# Nanobody design against a Cytophagales Fe2OG dioxygenase domain protein

The target is an Fe2OG dioxygenase domain-containing protein from Cytophagales.

Target sequence: MPRLFPYMHVENFLDEDLSQQLLAYAVNNKDIYTHSLVGKENKINEKVRISHVSRELGPWEKVIQEKVEAFYPQIRQGLGMADFNKRKNFEIELAAHGDGAFFKPHIDMRLGETGDRVISAVYYLHGTPKNFAGGGLKIYPMEIFPGDDQPVVLEPTHNSLAVFQSYVHHEVLPVSCPSGEFQDYRFAINCWIHKA

Starting nanobody, numbered sequentially along the chain: QVKLEESGGGLVQAGGSLRLSCAASGSTSFIPAMGWFRQAPGKEREFVADITWRFGDTYYADSVKGRFTIYRDNYKNTVYLQMNSLKPEDTAVYYCNAMIGLGVQDYWGQGTQVTVSS

Predicted starting complex, target first:
């Protein structure tokens, strides 16, 4: 039977050389990040989300889009989705989550401005060894039937891809990074596939 | 098939209040969010407010913040829009909108007219 709330968690999504180049970019470009914004007000709200983000992926934006686009047929199959007309360009964002970072339960597709997001894909990066704890992706069932569902927590393992429908409730559980060193942070590349 | 049925529109004096309702029926197992848009004559349809199903998080357009309140009945697939301190510029057709299921389709109601006289 198909799952009632489909998601995917793909290990070793990219080859190792590429994953290390992306990690190096994320770690070595601290100055491109700014405080994350939430809601249509585009404001920092640390009661809802604490993270740093960047849309400046340099050469890696095209690379990530091509890899995710090539994987789209498997995403559709894994999520049980019908095909749809995708927007040509994917929305891509680099995120860094240090000590105390989190994101309260939310959906990526709200009515209004973000209403075109259909698929959310999150690609994880971290150094070796992993020097943070927590930061799991908690995904909530879409079903509202009493007693039938439990959320799942996906670990943000290096070179893994989490994929879900953009209107699935999810959160980033709090990160503990005792060193406070940027290279020890939990990094992610968010990728949203939009409808045309 | 999903149907969205709006009610509660009408004519009201400036400063008055109205409550809109939108009930979803049909194949509604998955309703991540519901909300309201409005369209005034000669203008593009604009976002008013939405609410998420599981956690009840709300969001409002700046033009209505503090005056309008969106809420859900936890036991029904129904969303309400309480509109207080109405102004003539709130005059519009108000449309219920819902995200439903795994799909890429939005569902829209037929609209309900709200007219605010000065």
């Amino acid at each position: 039977m198909p799952r009632l709330f489909p998601y995917m968690h793909v290990e070793n999504f990219l080859d190792e050389d590429l994953s290390q180049q992306l990690l190096a970019y994320a770690v070595n470009n601290k100055d491109i990040y700014t405080h994350s914004l939430v809601g249509k007000e585009n404001k920092i709200n640390e009661k809802v989300r604490i993270s740093h983000v960047s849309r400046e992926l340099g050469p890696w934006e095209k690379v990530i889009q091509e890899k995710v686009e090539a994987f789209y047929p498997q995403i559709r199959q894994g999520l049980g989705m019908a095909d749809f007309n995708k927007r040509k360009n994917f929305e891509i964002e680099l995120a860094a989550h240090g000590d105390g970072a989190f994101f309260k339960p939310h959906i990526d597709m709200r009515l209004g401005e973000t209403g075109d997001r259909v698929i959310s894909a999150v690609y994880y990066l971290h150094g070796t060894p992993k020097n943070f704890a927590g930061g799991g992706l908690k995904i909530y069932p879409m079903e509202i039937f009493p007693g039938d569902d439990q959320p799942v927590v996906l670990e943000p393992t290096h070179n893994s891809l989490a994929v879900f429908q953009s209107y699935v409730h999810h959160e980033v559980l709090p990160v503990s990074c005792p060193s406070g060193e940027f290279q020890d942070y939990r990094f992610a590349i968010n990728c949203w596939i939009h409808k045309a | 098939q999903v149907k969205l049925e709006e009610s509660g529109g009408g004519l009201v004096q400036a400063g008055g209040s109205l409550r809109l309702s939108c009930a979803a029926s049909g194949s509604t197992s998955f309703i991540p969010a519901m909300g309201w848009f409005r369209q005034a004559p000669g203008k593009e349809r604009e976002f008013v407010a939405d609410i998420t199903w599981r956690f009840g998080d709300t969001y409002y357009a700046d033009s209505v913040k503090g005056r309008f309140t969106i809420y859900r009945d936890n036991y029904k697939n129904t969303v309400y829009l309480q509109m207080n301190s109405l102004k003539p510029e709130d005059t519009a057709v108000y449309y219920c909108n819902a995200m439903i299921g795994l799909g890429v389709q939005d569902y829209w109601g037929q609209g309900t007219q709200v007219t605010v006289s000065s």

All structures and binding outcomes here are predicted by computation, not measured in a laboratory.

## CDR2 and its neighbors

Q: How does the starting design fare with D50M, R54Q and F55Y?

A: It ranks lower, with no reliable binding pose. Originally, binder Asp50 forms a salt bridge with target Arg110, Arg54 forms one with target Asp149, and Phe55 rests against target Pro105, Tyr140 and His169. Losing the charged partners may explain the drop. The starting design remains the template, the best design so far.

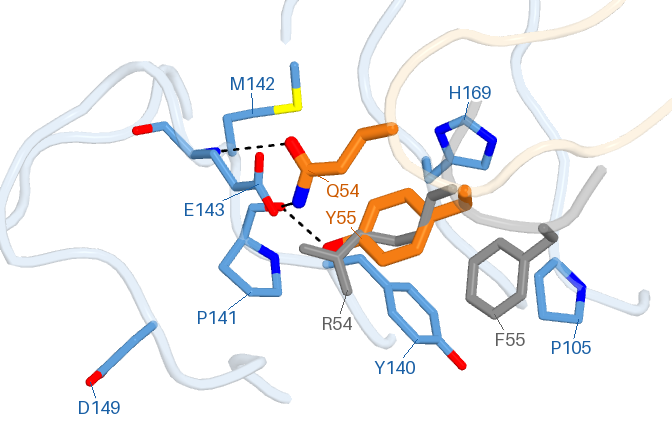
R54Q and F55Y near target Pro105, Tyr140, Asp149 and His169, with old side chains gray, new ones orange and target residues blue. Only one of the repeated predictions is pictured each time, with dashes for its possible hydrogen bonds; the text follows the consensus of the predictions, so the two can differ.

Q: What follows from R54G, F55A and G101L?

A: The mutant ranks far lower and has no dependable pose. Glycine and alanine remove the large CDR2 side chains that covered target Tyr140 and His169. That is a plausible cause, although the CDR3 leucine could contribute.

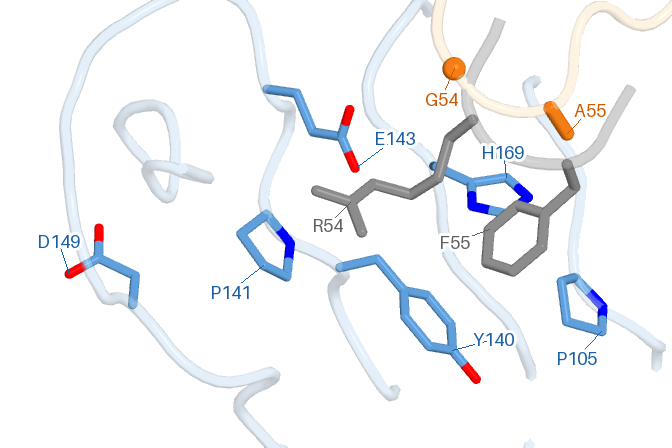
R54G and F55A beside target Pro105, Tyr140, Pro141 and His169.

## CDR1 and CDR3

Q: Where do M34E and G101R leave the design?

A: About level with the template, which stays. Binder Arg101 lies against target Tyr167, which glycine only grazed, and hydrogen-bonds to the backbone of target Leu4. CDR1 position 34 remains marginal to target Leu111. Added contacts need not improve a ranking.

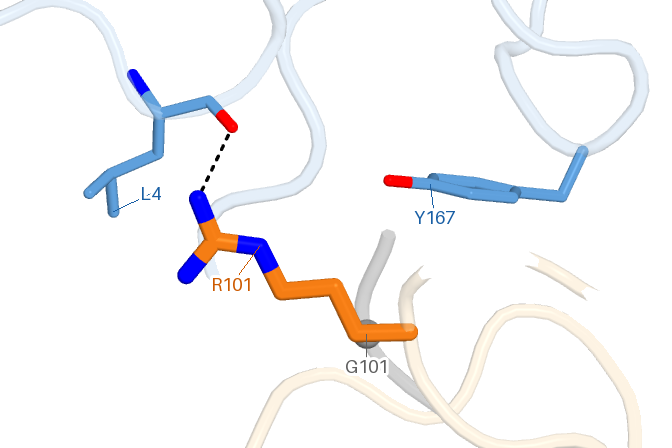
G101R with target Leu4 and Tyr167.

Q: What happens with G35L and G103D?

A: The ranking is essentially unchanged, and neither is kept. The binder's glycines brushed target Leu111 and Tyr167, respectively, and their replacements make no lasting contact. Elsewhere, some contacts with target Leu111 disappear while others form with Gly112 and Lys195, perhaps compensating.

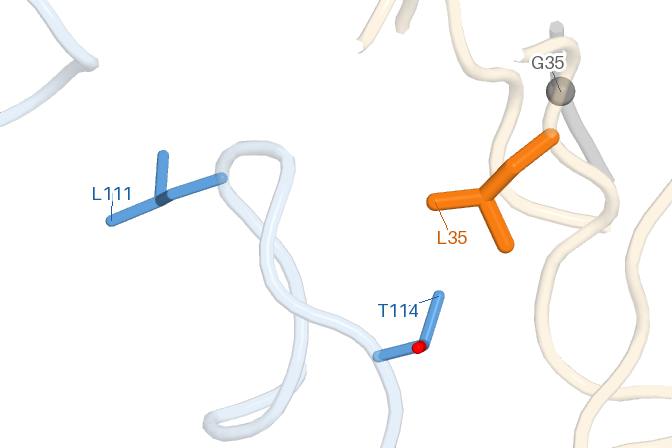
G35L near target Leu111 and Thr114.

Q: How do S29R, W53Y and M99F compare with the template?

A: This mutant ranks higher and becomes the template. In CDR3, Phe99 keeps methionine's contact with target Met109 but trades Leu111 for Tyr167, a suitable partner for an aromatic ring. In CDR2, Tyr53 meets target Glu143 instead of Ile144, and neighboring Arg54 gains a salt bridge to Glu143. Binder Arg29 stays peripheral. No single substitution can be credited.

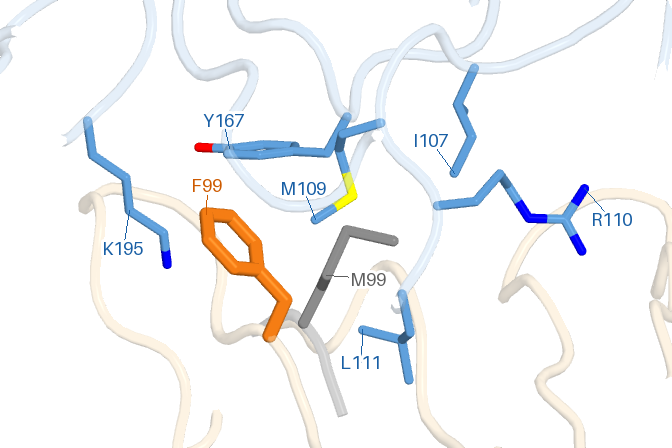
M99F among target Met109, Leu111 and Tyr167.

Q: What is the effect of T28I, I100V and G101A?

A: The design again ranks higher, and all three carry forward. Binder Ala101 sets a methyl group against target Tyr167, while positions 28 and 100 have no persistent contact before or after. Binder Tyr53 gains a backbone hydrogen bond from target Ile144, though Leu102 loses one with target Tyr167. Alanine may help, but arginine also reached Tyr167 without a gain.

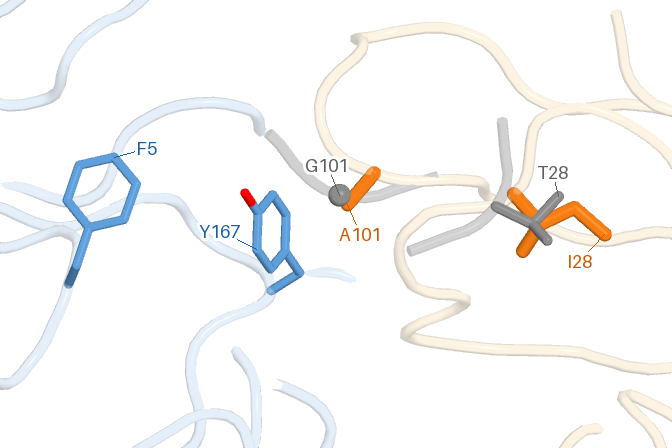
G101A and T28I, with target Phe5 and Tyr167.

## The loops around target Met142 and Tyr167

Q: How does the template respond to P32V and D57N?

A: It ranks lower with them. Binder Val32 retains proline's contact with target Tyr167 and adds Met142, while position 57 still only skims target Arg110. However, binder Phe30 loses target Met142, Val104 loses target Val118, and Tyr53 loses its bond to target Ile144. These indirect losses may outweigh the addition.

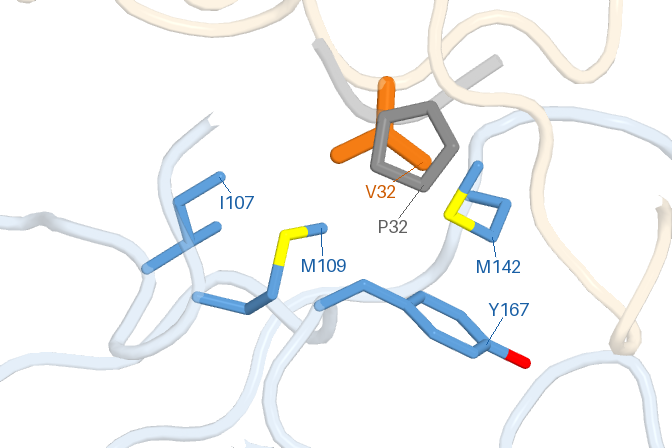
P32V near target Met142 and Tyr167.

Q: What comes of A33V and F99Y?

A: A mutant that ranks higher and takes over as template. Binder Val33 offers more nonpolar surface than alanine to the same target residue, Leu111. Binder Tyr99 keeps target Met109, though its contact with Tyr167 is absent in this model, and binder Tyr53 leaves target Ile144. The contacts do not clearly explain the gain.

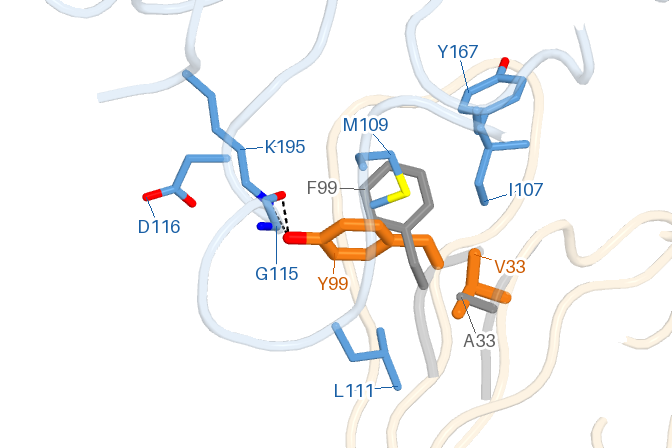
F99Y and A33V near target Met109, Leu111 and Tyr167.

Q: Where does a mutant with F30S, Y53W and V104A land?

A: It ranks lower than the template. Binder Trp53 spreads over target Met142, Glu143 and Ile144, where tyrosine made little contact. But Ser30 gives up target Met142, and Ala104 loses both the nonpolar contacts with target Phe84 and Val118 and the backbone hydrogen bond to Lys195. Shrinking these hydrophobic side chains probably costs more than tryptophan adds.

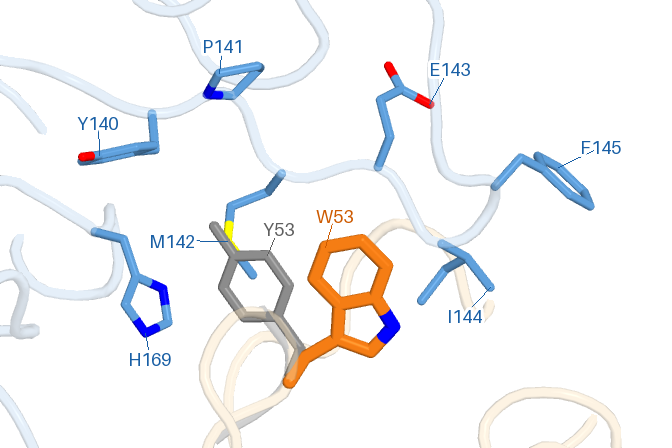
Y53W alongside target Met142, Glu143 and Ile144.

Q: What about F30L, P32K and T52V?

A: Together they rank lower. Binder Leu30 shifts from target Met142 to Ile144, and Val52 keeps threonine's contacts with target Ile107 and Arg110. Binder Lys32 retains target Tyr167, reaches Ile144 and hydrogen-bonds to the Met142 backbone. Placing a charge among largely nonpolar residues may be costly, but the cause is uncertain.

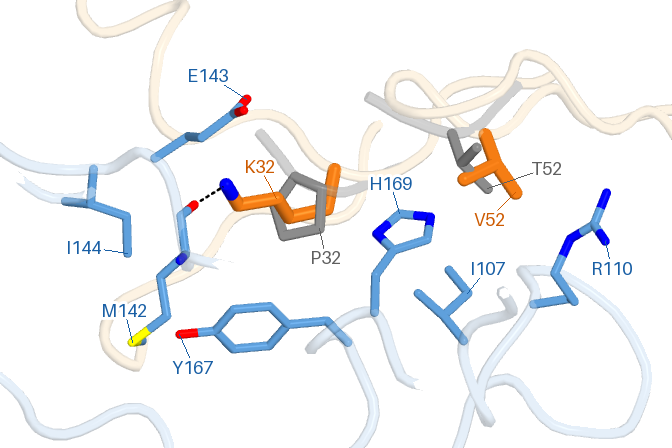
T52V and P32K near target Ile107, Arg110, Met142 and Tyr167.

## CDR2 around target Arg110 and His169

Q: How do D57E and Y59I fare?

A: The pair ranks higher, giving a new template. Binder Glu57 keeps the backbone hydrogen bond with target Arg110 and adds a hydrogen bond to His169, plausibly because it reaches farther than aspartate. Binder Ile59 leaves tyrosine's partners, target Gly39 and Lys40, to lie along Arg110. Either change could be responsible.

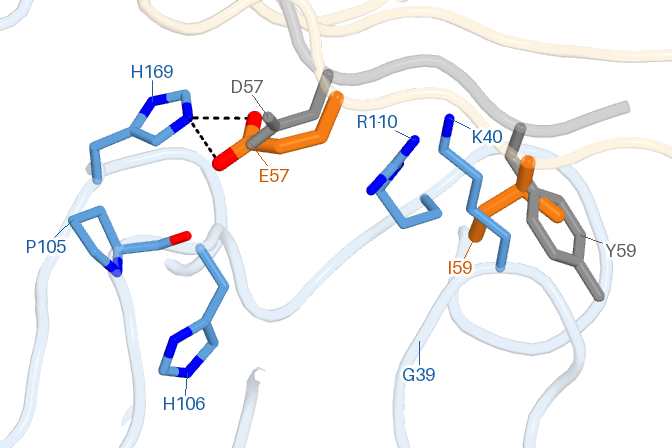
D57E and Y59I with target Lys40, Arg110 and His169.

Q: What do D50V and R54F do?

A: The mutant ranks far lower, and its pose cannot be predicted reliably. Valine cannot reproduce binder Asp50's salt bridge to target Arg110 or its hydrogen bond to the Leu111 backbone. Phenylalanine has bulk but lacks the donors available to binder Arg54 for bonding to the target Pro141 backbone. These sites seem to need polar groups.

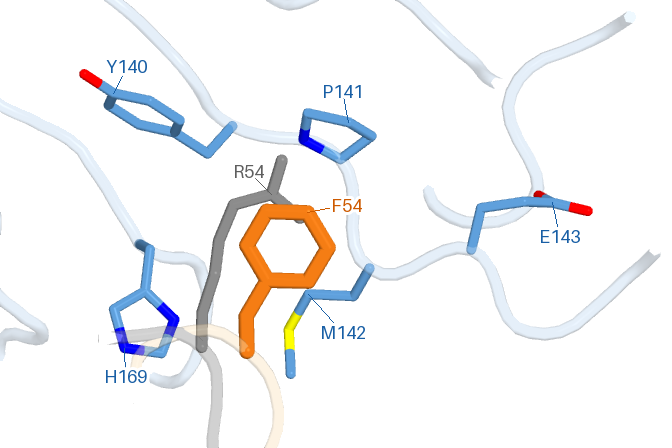
R54F near target Tyr140, Pro141 and His169.

Q: What is the outcome of G35P, F55Q and E57D?

A: This combination ranks far lower. Binder Gln55 only brushes target His169, abandoning phenylalanine's contacts with Pro105 and Tyr140. The shorter Asp57 loses its hydrogen bonds to target Arg110 and His169. Binder Pro35 meets target Leu111, but Val33 and Asp50 lose interactions there. The damage appears to be spread across the interface.

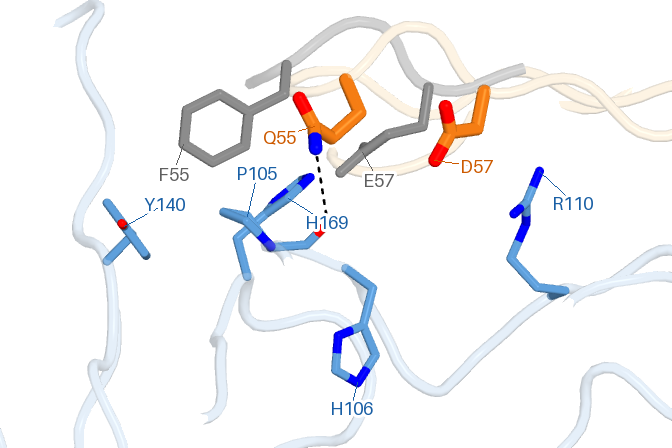
E57D and F55Q near target Pro105, Arg110, Tyr140 and His169.

Q: How does the design rank with F30L and T52S?

A: Much as before, so the template stands. Binder Leu30 now keeps target Met142 while adding Ile144, and Ser52, lacking threonine's methyl group, has looser contact with target Ile107 and Arg110. This suggests that leucine alone does not explain the earlier drop with P32K and T52V.

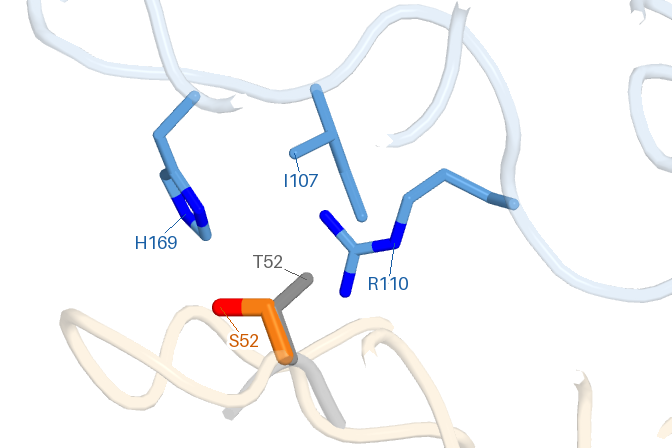
T52S beside target Ile107, Arg110 and His169.

## Binder positions facing target Met109 to Leu111 and Tyr167

Q: What results from D50E, I59T and Y99F?

A: The mutant ranks far lower. Binder Glu50 preserves aspartate's bonds to target Arg110 and Leu111, and Phe99 touches target Met109 and Tyr167, as Tyr99 does in the current template. Binder Thr59 moves from target Arg110 to Lys40, Glu57 loses its Arg110 bond, and Val104 leaves target Val118. A longer acid might displace its neighbors, but the contacts only partly explain so large a drop.

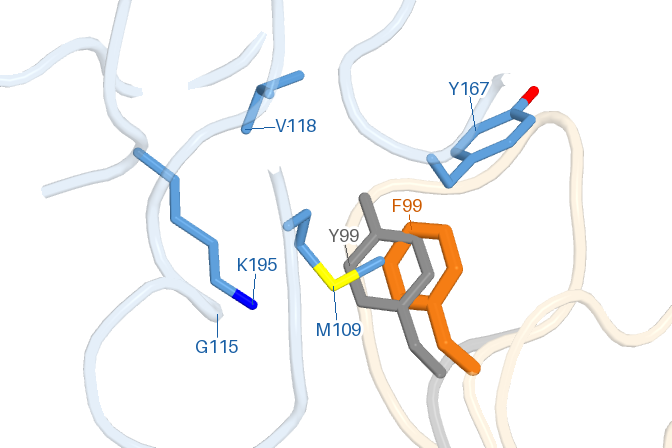
Y99F near target Met109, Val118 and Tyr167.

Q: How do D50L, F55V and A101I perform?

A: They rank far lower, leaving no trustworthy pose. Binder Leu50 has no charge to offer target Arg110, Val55 lacks the ring that lay against target Tyr140 and His169, and Ile101 adds bulk where alanine met target Tyr167. The CDR2 losses are likelier causes, since a large arginine was tolerated at 101.

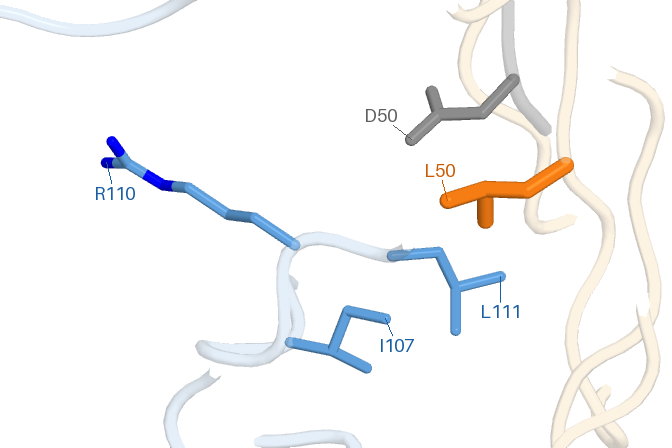
D50L with target Ile107, Arg110 and Leu111.

Q: What changes with P32I and Y99F?

A: The ranking holds about steady, and the template is retained. Binder Ile32 keeps target Tyr167 and adds Phe5 and Met142, while Phe99 has the same partners as tyrosine. Contacts with target Pro141 and Phe84 fade elsewhere. The hydroxyl at 99 seems dispensable, which points to positions 50 and 59 in the D50E mutant's drop.

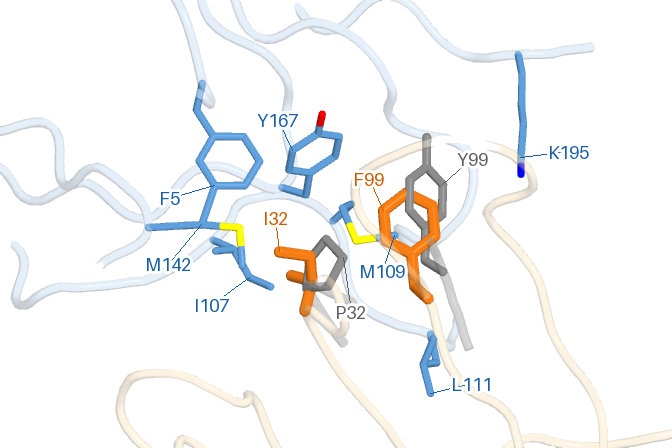
Y99F and P32I near target Phe5, Met109, Met142 and Tyr167.

## What the target wants from a binder

The best design is the template established by D57E and Y59I. It ranks far higher than the start, has a confidently predicted interface, and also carries T28I, S29R, A33V, W53Y, M99Y, I100V and G101A.

Final sequence: QVKLEESGGGLVQAGGSLRLSCAASGSIRFIPVMGWFRQAPGKEREFVADITYRFGETIYADSVKGRFTIYRDNYKNTVYLQMNSLKPEDTAVYYCNAYVALGVQDYWGQGTQVTVSS

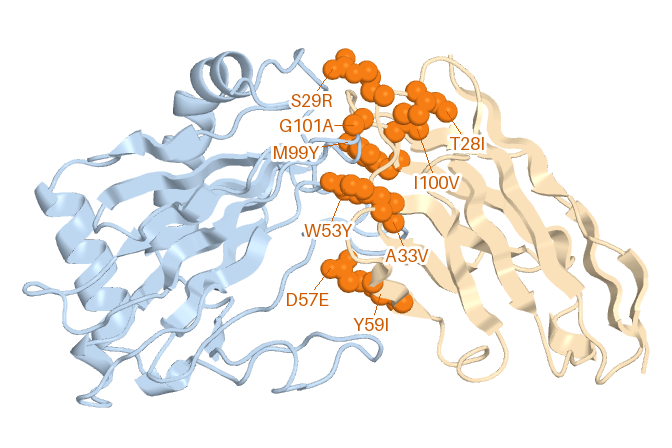
The final complex, with the target pale blue, the binder pale orange and side chains that differ from the start as orange spheres.

The predictions favor a conserved CDR2 core: Asp50 for target Arg110 and the Leu111 backbone, Arg54 for the Pro141 backbone, and Phe55 against Pro105, Tyr140 and His169. Every mutant altering this core ranks lower, even with similar side chains, although none tests one position alone. Nearby, binder Glu57 and Ile59 are favored as a pair, engaging target His169 and Arg110.

Around the core, the models prefer mostly nonpolar contacts. Binder Val33, Phe37 and Phe47 surround target Leu111, and an aromatic residue at 99 meets target Met109 and Tyr167. Binder Pro32 and Ala101 also touch Tyr167, phenylalanine or leucine at 30 covers target Met142, and Val104 reaches target Phe84 and Val118.

The predictions argue against neutralizing or lengthening binder Asp50, replacing Arg54 or Phe55, and trimming positions 30 and 104 together. They favor preserving these interactions over simply adding contacts at the edge.